# Shaping a nanobody against a MaoC-like protein

The target is a MaoC-like domain-containing protein from Actinomycetota, and the sequence used here may be just one domain of it. The binding site is mostly loops, with some helix, and mixes hydrophobic side chains with exposed backbone.

The target sequence: MRIEVTEEFIRSGSSAFGVDVAVHHDRNAAQAAGLRHIIMSTPHLSALMEAVVVSTFGGRVRDLRISMIRPVFAGTTVEIDVAQTHAGWAVTMTDVEQPDRALCAAACS

The starting nanobody: QVQLVESGGGLVQAGDSLRLSCAASGRTISTDTVAWFRQAPGKEREFVAAIILGDGSTYYADSVRGRFTISKDNAKNTVNLRMNSLKSEDTAIYYCAATADNYPFLVRRPIFYQYWGQGTQVTVSS

In silico complex, binder last:
Amino acid sequence: MRIEVTEEFIRSGSSAFGVDVAVHHDRNAAQAAGLRHIIMSTPHLSALMEAVVVSTFGGRVRDLRISMIRPVFAGTTVEIDVAQTHAGWAVTMTDVEQPDRALCAAACS
Amino acid sequence: QVQLVESGGGLVQAGDSLRLSCAASGRTISTDTVAWFRQAPGKEREFVAAIILGDGSTYYADSVRGRFTISKDNAKNTVNLRMNSLKSEDTAIYYCAATADNYPFLVRRPIFYQYWGQGTQVTVSS
Repeated sequence: MRIEVTEEFIRSGSSAFGVDVAVHHDRNAAQAAGLRHIIMSTPHLSALMEAVVVSTFGGRVRDLRISMIRPVFAGTTVEIDVAQTHAGWAVTMTDVEQPDRALCAAACS
Repeated sequence: QVQLVESGGGLVQAGDSLRLSCAASGRTISTDTVAWFRQAPGKEREFVAAIILGDGSTYYADSVRGRFTISKDNAKNTVNLRMNSLKSEDTAIYYCAATADNYPFLVRRPIFYQYWGQGTQVTVSS
């Protein structure tokens, strides 16, 4: 699944999950923290990855654990891939312009 | 509203140990990173330690590495800071902080944390 990560997408997701940390809302605050732009929040990413698993394989997702490897910046187009494992599912998000480098990964059952 | 409540502060002598605890009260929220910061009189708030609850990864300021240990107590549902070999330089108000994010490269930055406790005083006399 391919998604455009816009500023509005990031802000809407952060607000929906009650994540009020400035690096998700304010470009100047993100830059002061050493980031070139605002970034997606972890609860938003977890919910997005869960939704992709459900839409691909159906059923319910339990015990999703996410690892944040690199920031998911506003202006990135991402690819989300799901693979079935012995324990459940593995989910990987990559920048379509840097497909050999994962941005985040999750495992769930 | 979420409140973080620190406990375990006090007056001790150099070389002593002390254990701080951080508990959340109020509404249940998603929290994935918990940290301790400290602030001495006339100084800026500084990072002490952090734990990412999902994978158990821990992070320490260089000034406390090897002396302090951050851990999760699942039975009490608290995050603890065990402080050994205390020095007078460790005298400060210690703050617990938490966020729903788990970005390892941001754990040292106060801007990363959404929730803060009111602090507990630790005083180390010589």

Numbering runs sequentially along each chain, not by an antibody scheme. The nanobody engages mainly through its CDR3 loop, whose contacts stretch from target Gly18 and Asp20, past His24, Ala33 and Thr42, to Met68 and Pro71. Every structure and verdict here is computed, and no affinity has been measured. Each variant is built on the working design, the best so far, and compared with it.

1. What happens with leucine in place of Gly54, tyrosine in place of both Asn102 and Phe105, and glutamate in place of Ile111? Predicted binding is sharply reduced. Originally, Gly54 hydrogen-bonds to target Arg65 and Asn102 to Thr42 and Ile66, while Phe105 rests on Arg70 and Pro71, and Ile111 on Ala29. The variant cannot be placed reliably on the target, so the responsible replacement is unknown.

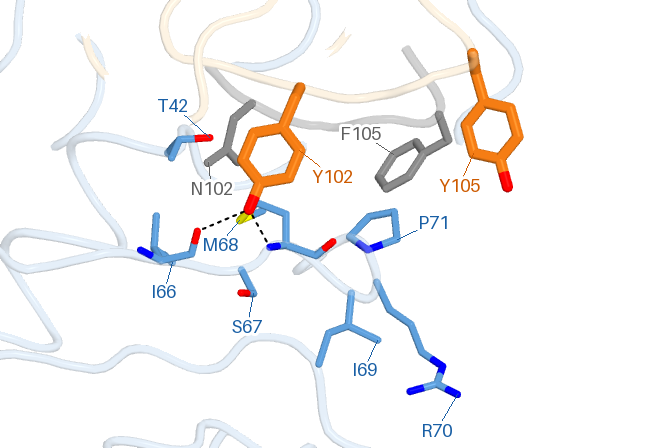
Tyrosines in place of Asn102 and Phe105 near target Thr42, Ile66, Arg70 and Pro71, with old side chains gray, new ones orange and target residues blue. Dashes in these pictures mark polar contacts in a single prediction; only those that persist from model to model count as bonds in the text.

2. How about proline in place of Gly54, glycine in place of Thr99, glutamate in place of Asp101 and leucine in place of Tyr103? The set is predicted to be neutral, and the working design stays. Glu101 preserves aspartate's hydrogen bonds to target His24 and Thr42. Leu103 keeps Met68 but gives up Ile39 and Met40, and Pro54 loses Arg65. New packing by the nanobody's Phe105 on Ile39 and Leu106 on Leu35 may compensate.

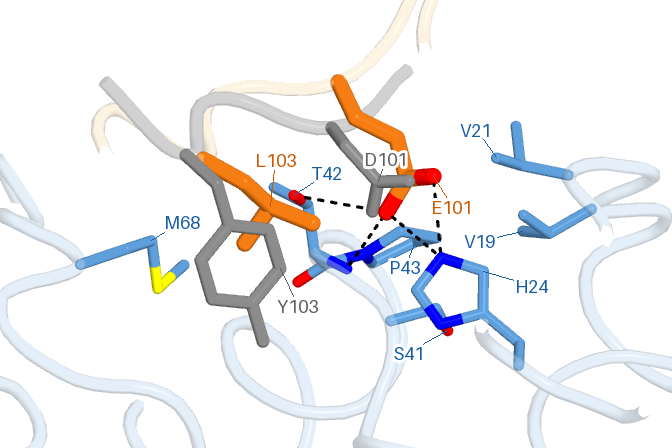
Glutamate in place of Asp101 and leucine in place of Tyr103, with target His24, Thr42 and Met68.

3. What comes of glutamate in place of Asn102, arginine in place of both Tyr103 and Pro104, and asparagine in place of Tyr115? The predicted effect is strongly negative, and no dependable binding pose emerges. Tyr103 and Pro104 normally lie against target Met68, with Tyr103 also covering Ile39. Charged side chains plausibly suit this greasy surface poorly, though no replacement is isolated.

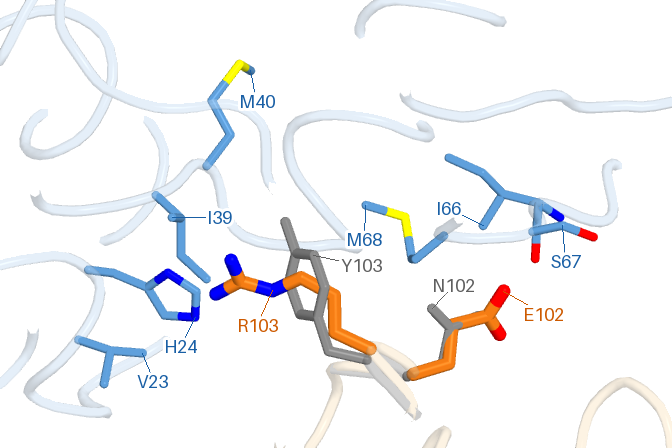
Arginine in place of Tyr103 and glutamate in place of Asn102, laid onto the earlier design's pose near target Ile39, Ile66 and Met68.

4. Does isoleucine in place of Phe112 make a difference? Predicted binding is improved, and this becomes the working design. Phenylalanine only grazes target Val21, whereas isoleucine grazes Val23 too, and the nanobody's Asp101 stops packing on His24. Such small shifts hardly explain the gain. A smaller side chain here may let the loop settle differently.

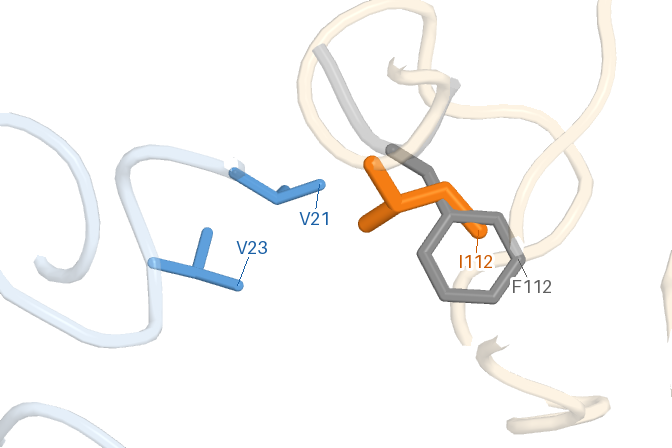
Isoleucine in place of Phe112, beside target Val21 and Val23.

5. What about methionine in place of both Thr31 and Pro104, tyrosine in place of Arg109 and lysine in place of Gln114? This combination is expected to hurt badly. Met104 loses proline's contact with target Met68, Tyr109 only brushes Ala33, and position 31 stays clear of the target. Lys114 forms a salt bridge with Asp20 but drops glutamine's hydrogen bonds to the Gly18 and Asp20 backbone. The new charge pair evidently cannot offset the losses.

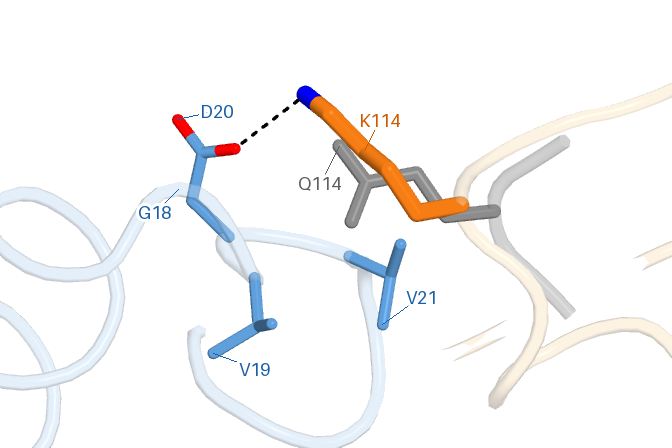
Lysine in place of Gln114, alongside the target stretch from Gly18 to Val21.

6. What does valine in place of Asp101 do? It is predicted to be highly deleterious, leaving no trustworthy pose. Aspartate hydrogen-bonds to target His24 and Thr42, including the Thr42 backbone, and valine's hydrocarbon side chain cannot do that. Since this is the only replacement, those bonds look like an anchor for the interface.

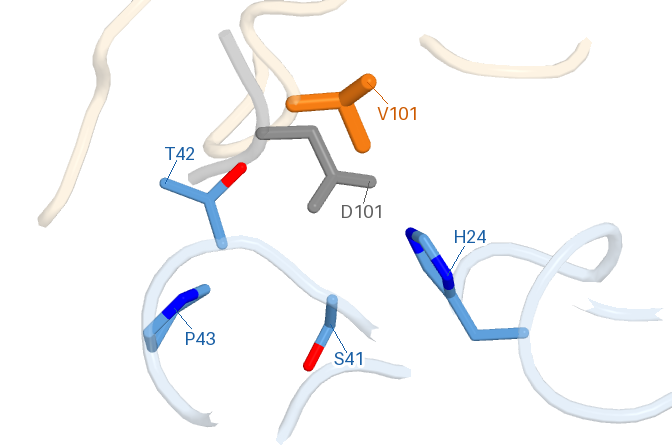
Valine in place of Asp101, near target His24 and Thr42.

7. And serine in place of Ala100? Predicted binding is essentially unchanged, so alanine stays. Both small side chains sit against target Pro43, and the neighboring Asp101 regains its packing on His24. The added hydroxyl finds no hydrogen-bond partner on the target, which may be why it offers nothing.

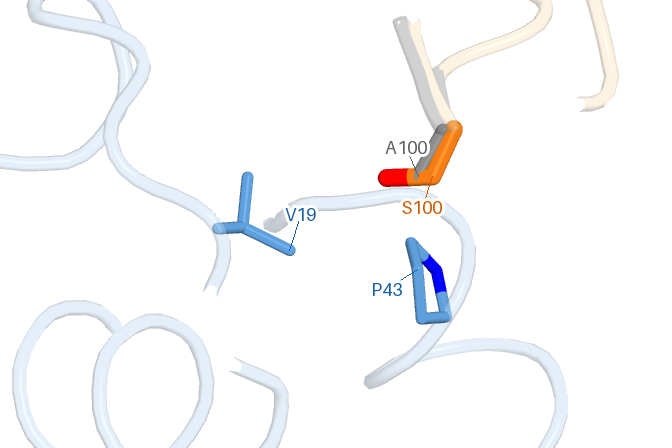
Serine in place of Ala100, with target Val19 and Pro43.

8. How does tryptophan in place of Leu106 fare? Predicted binding is greatly reduced. Leucine lightly touches target Leu35 and Ile39, while tryptophan presses on Leu35. Other contacts rearrange, with some gains, but the nanobody's Ala100 comes off Pro43, Arg109 stops packing on Ala33 and Ile111 leaves Ala29. The large ring seems to win its own contact by displacing the rest of the loop.

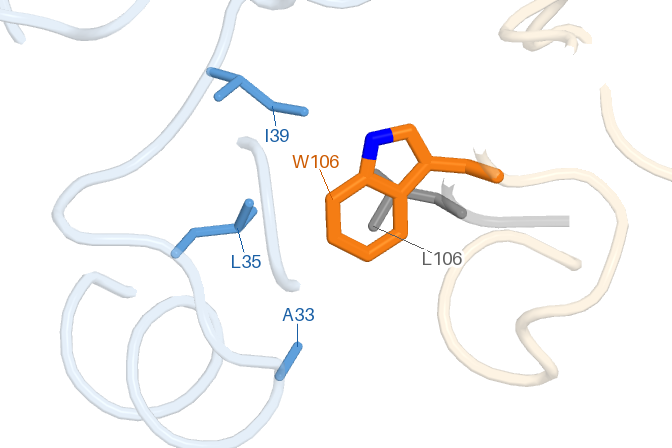
Tryptophan in place of Leu106, near target Ala33, Leu35 and Ile39.

9. What follows from tyrosine in place of Asp101, alanine in place of Leu106, glutamine in place of Arg109 and tryptophan in place of Ile111? The set is expected to hurt severely, and the model finds no convincing pose. Removing the carboxylate that bonds to target His24 and Thr42 could be enough, judging by variant 6. Tryptophan might also crowd the spot where Ile111 meets Ala22, Val23 and Ala29.

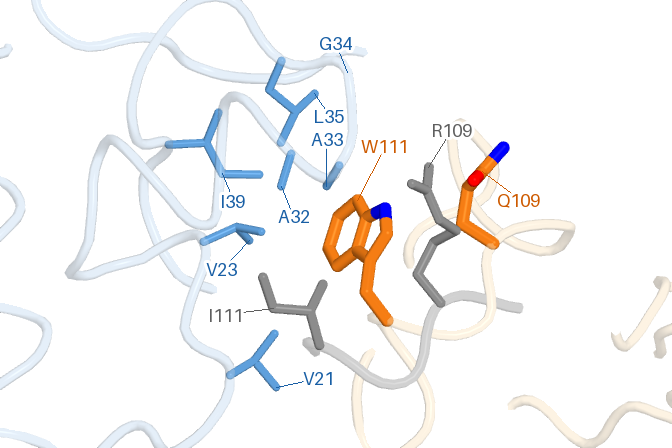
Tryptophan in place of Ile111 and glutamine in place of Arg109, near target Val23, Ala32 and Ala33.

10. What does tyrosine in place of Arg109 do by itself? It is predicted to be neutral and is not carried forward. Arginine's hydrogen bonds to the backbone of target Ala32 and Ala33 disappear, while packing on Ala33 survives. Those bonds therefore appear dispensable, and this replacement alone does not account for variant 5.

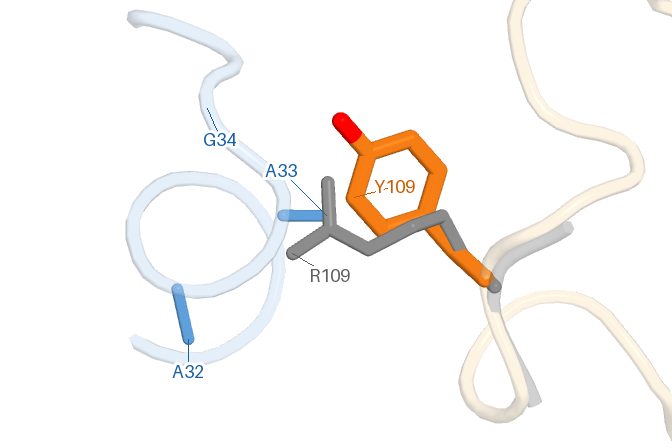
Tyrosine in place of Arg109, beside target Ala32, Ala33 and Gly34.

11. How about valine in place of Ile112 with lysine in place of Gln114? The predicted effect is negative. Valine skims target Val21 and Val23 just as isoleucine does. Lysine pairs with Asp20, packs on Val21 and keeps the bond to Gly18, but loses the Asp20 backbone bond and the packing on Val19. That trade is the likelier cause, since glutamine's neutral amide seems well matched to this exposed backbone.

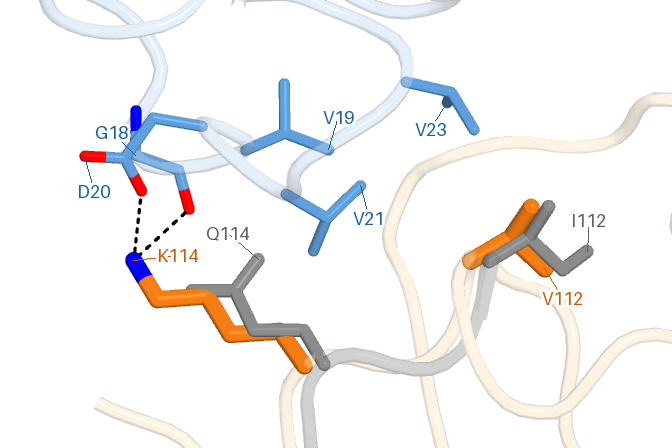
Lysine in place of Gln114 and valine in place of Ile112, with target Gly18, Asp20, Val21 and Val23.

12. What about phenylalanine in place of Leu106 and leucine in place of Ile112? Predicted binding is reduced. Phe106 leans on target Leu35, and the nanobody's Ala100 again lifts off Pro43, while Leu112 loses the faint contact with Val23. The echo of variant 8 suggests that an aromatic ring at 106 shifts the loop, although either replacement could contribute.

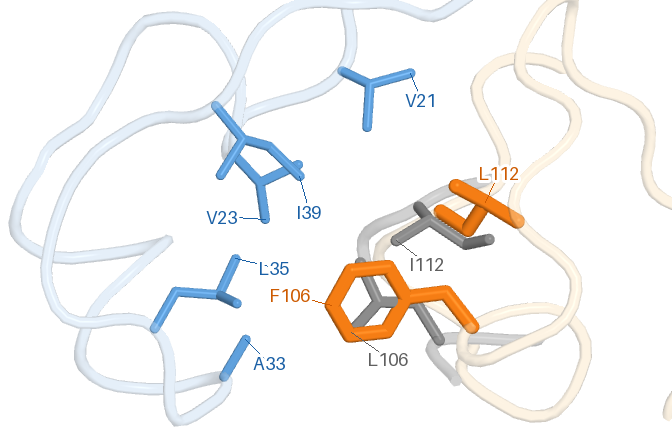
Phenylalanine in place of Leu106 and leucine in place of Ile112, near target Val21, Val23 and Leu35.

13. What happens with leucine in place of Tyr103 and histidine in place of Gln114? The pair is predicted to be strongly deleterious. Leu103 holds target Ile39 but loses Met68 and the bond to Met40. His114 lies on Asp20 without glutamine's backbone hydrogen bonds. Leu103 is tolerated in variant 2, which casts suspicion on histidine, though the accompanying replacements differ.

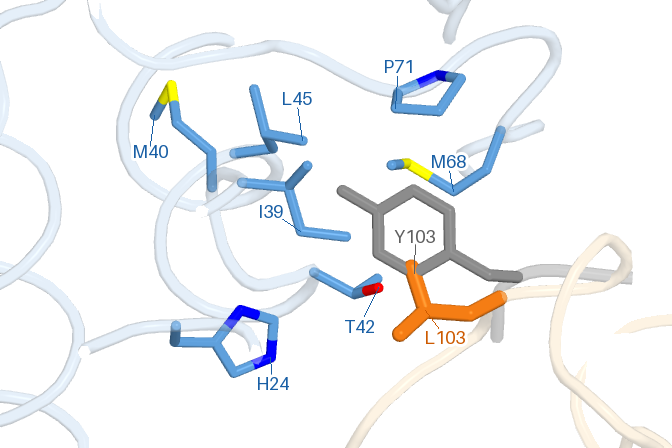
Leucine in place of Tyr103, among target Ile39, Met40 and Met68.

14. And asparagine in place of Ile112 with isoleucine in place of Gln114? Predicted binding drops steeply. Ile114 packs on target Val19 and Val21, but its side chain cannot hydrogen-bond to the backbone there. Asn112 only brushes Val21. Elsewhere, the nanobody's Ile111 leaves Val23 and Ala29, and Phe105 leaves Arg70. Hydrophobic contact appears a poor substitute for glutamine's bonds, though position 112 may share the blame.

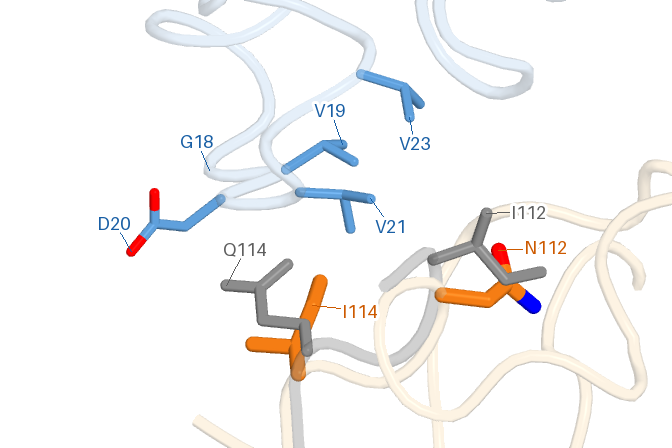
Isoleucine in place of Gln114 and asparagine in place of Ile112, with target Gly18, Val19, Asp20 and Val21.

15. How do glutamate in place of Thr99 and leucine in place of Ala100 fare? They are expected to hurt considerably. Glu99 packs on target Val21, which threonine scarcely reaches, and Leu100 adds Val19 to the Pro43 contact. The nanobody's Gln114 loses Val19 while gaining a bond to Asp20. The contacts do not clearly explain so large a drop, but crowding or a charge against valine could contribute.

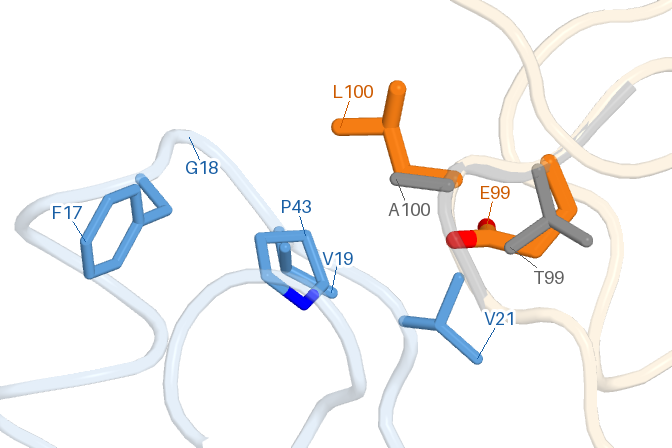
Leucine in place of Ala100 and glutamate in place of Thr99, near target Val19, Val21 and Pro43.

16. What comes of tryptophan in place of Asp55 and proline in place of Ala100? The pair is predicted to be beneficial and becomes the working design. Asp55, in CDR2, has no lasting target contact, whereas tryptophan lies along Arg65, Ile66 and Ser67 and hydrogen-bonds to the Ile66 backbone. Pro100 touches both Val19 and Pro43, as leucine does in variant 15, but is more compact and may stiffen the loop. The credit cannot be divided between them.

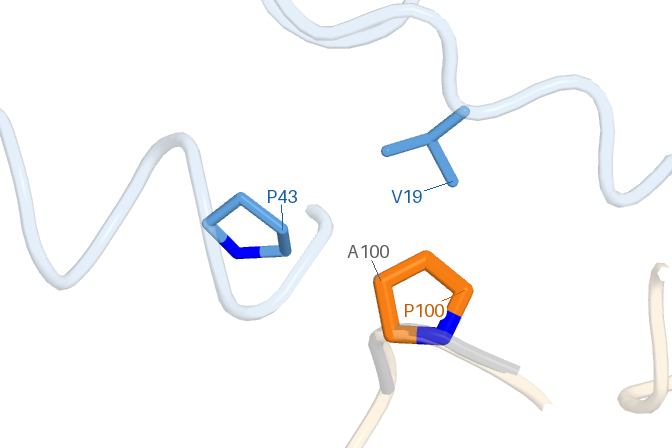
Proline in place of Ala100, beside target Val19 and Pro43.

17. What about phenylalanine in place of Asp101 and valine in place of Phe105? The predicted effect is heavily negative, with no credible pose. Phenylalanine cannot reproduce the hydrogen bonds to target His24 and the Thr42 backbone, and valine has less surface to offer Arg70 and Pro71. Losing the carboxylate is probably sufficient, so this says little about position 105.

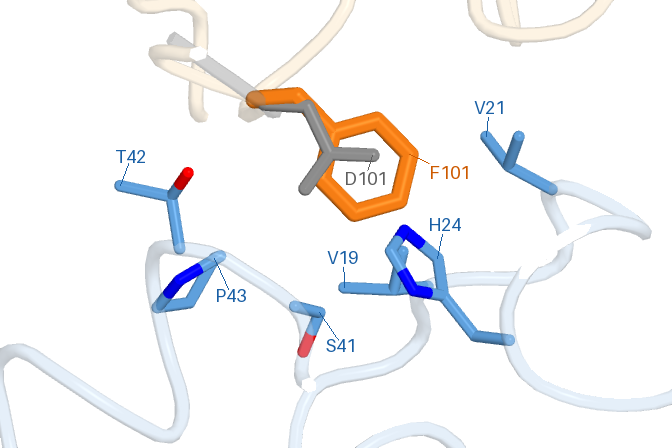
Phenylalanine in place of Asp101, laid onto the earlier design's pose near target His24 and Thr42.

18. What happens with tyrosine in place of the nanobody's Asp32, phenylalanine in place of Tyr103, leucine in place of Arg109 and serine in place of Ile112? Predicted binding is improved, and all are carried forward. Phe103 gives up the hydrogen bond to target Met40 but adds Ser41 and Leu45 to its packing on Ile39 and Met68. Leu109 keeps the Ala33 contact without a backbone bond, Ser112 grazes Val21, and position 32 still has no steady target contact. A snugger ring at 103 is a plausible, though unisolated, explanation.

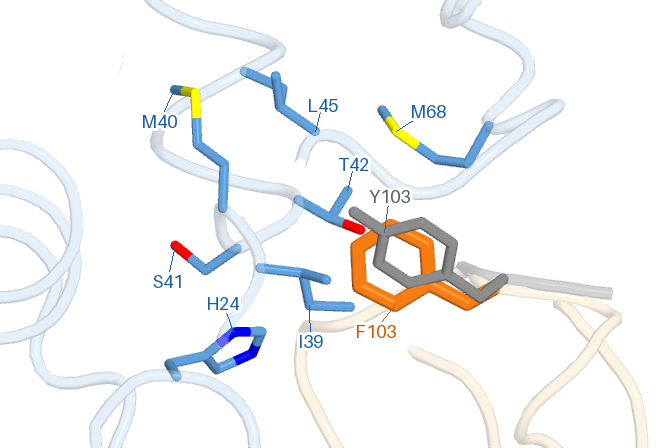
Phenylalanine in place of Tyr103, among target Ile39, Ser41, Leu45 and Met68.

Variant 18 is the best design overall, with a confidently modelled interface and predicted binding far better than at the start. It differs from the starting nanobody by Tyr32, Trp55, Pro100, Phe103, Leu109 and Ser112.

Its sequence: QVQLVESGGGLVQAGDSLRLSCAASGRTISTYTVAWFRQAPGKEREFVAAIILGWGSTYYADSVRGRFTISKDNAKNTVNLRMNSLKSEDTAIYYCAATPDNFPFLVRLPISYQYWGQGTQVTVSS

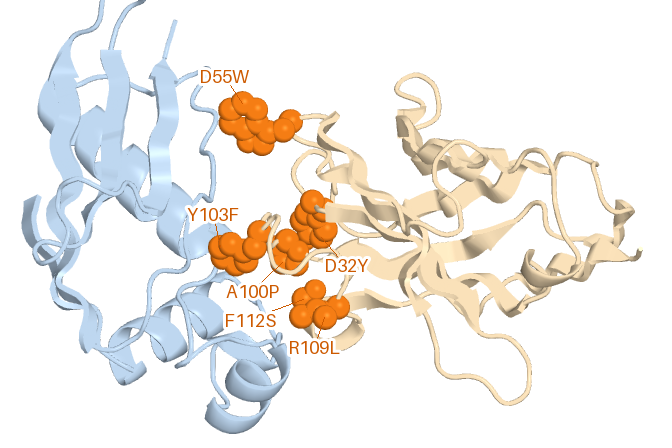
The whole final complex, with the target pale blue, the nanobody pale orange and the side chains that differ from the start as orange spheres.

For this target, the predictions favor precise polar contacts flanked by well-fitted hydrophobic ones. The clearest preference is a carboxylate at nanobody position 101, facing target His24 and Thr42. Aspartate serves, glutamate is tolerated in one combination, and every variant with a hydrophobic or aromatic residue there loses its pose. Glutamine is favored at 114 for bonding to the target's Gly18 and Asp20 backbone. Variants with lysine, histidine or isoleucine there all have reduced predicted binding, though each carries other replacements.

Around these anchors, the best model uses phenylalanine at 103 against target Ile39, Leu45 and Met68, compact proline at 100 against Val19 and Pro43, and tryptophan at 55 along Arg65 to Ser67. It retains the nanobody's Asn102 on Thr42, Pro104 on Met68, Phe105 on Arg70 and Pro71, and Ile111 on Ala29, though none of these is tested alone. Position 109 appears to need only packing on Ala33, and 112 can be smaller than phenylalanine.

The predictions argue against aromatic bulk at 106 and, more tentatively, against charges at 102 to 104 or larger side chains at 99 and 100 together. An added contact or salt bridge is not expected to help when it comes at the cost of the loop's existing fit.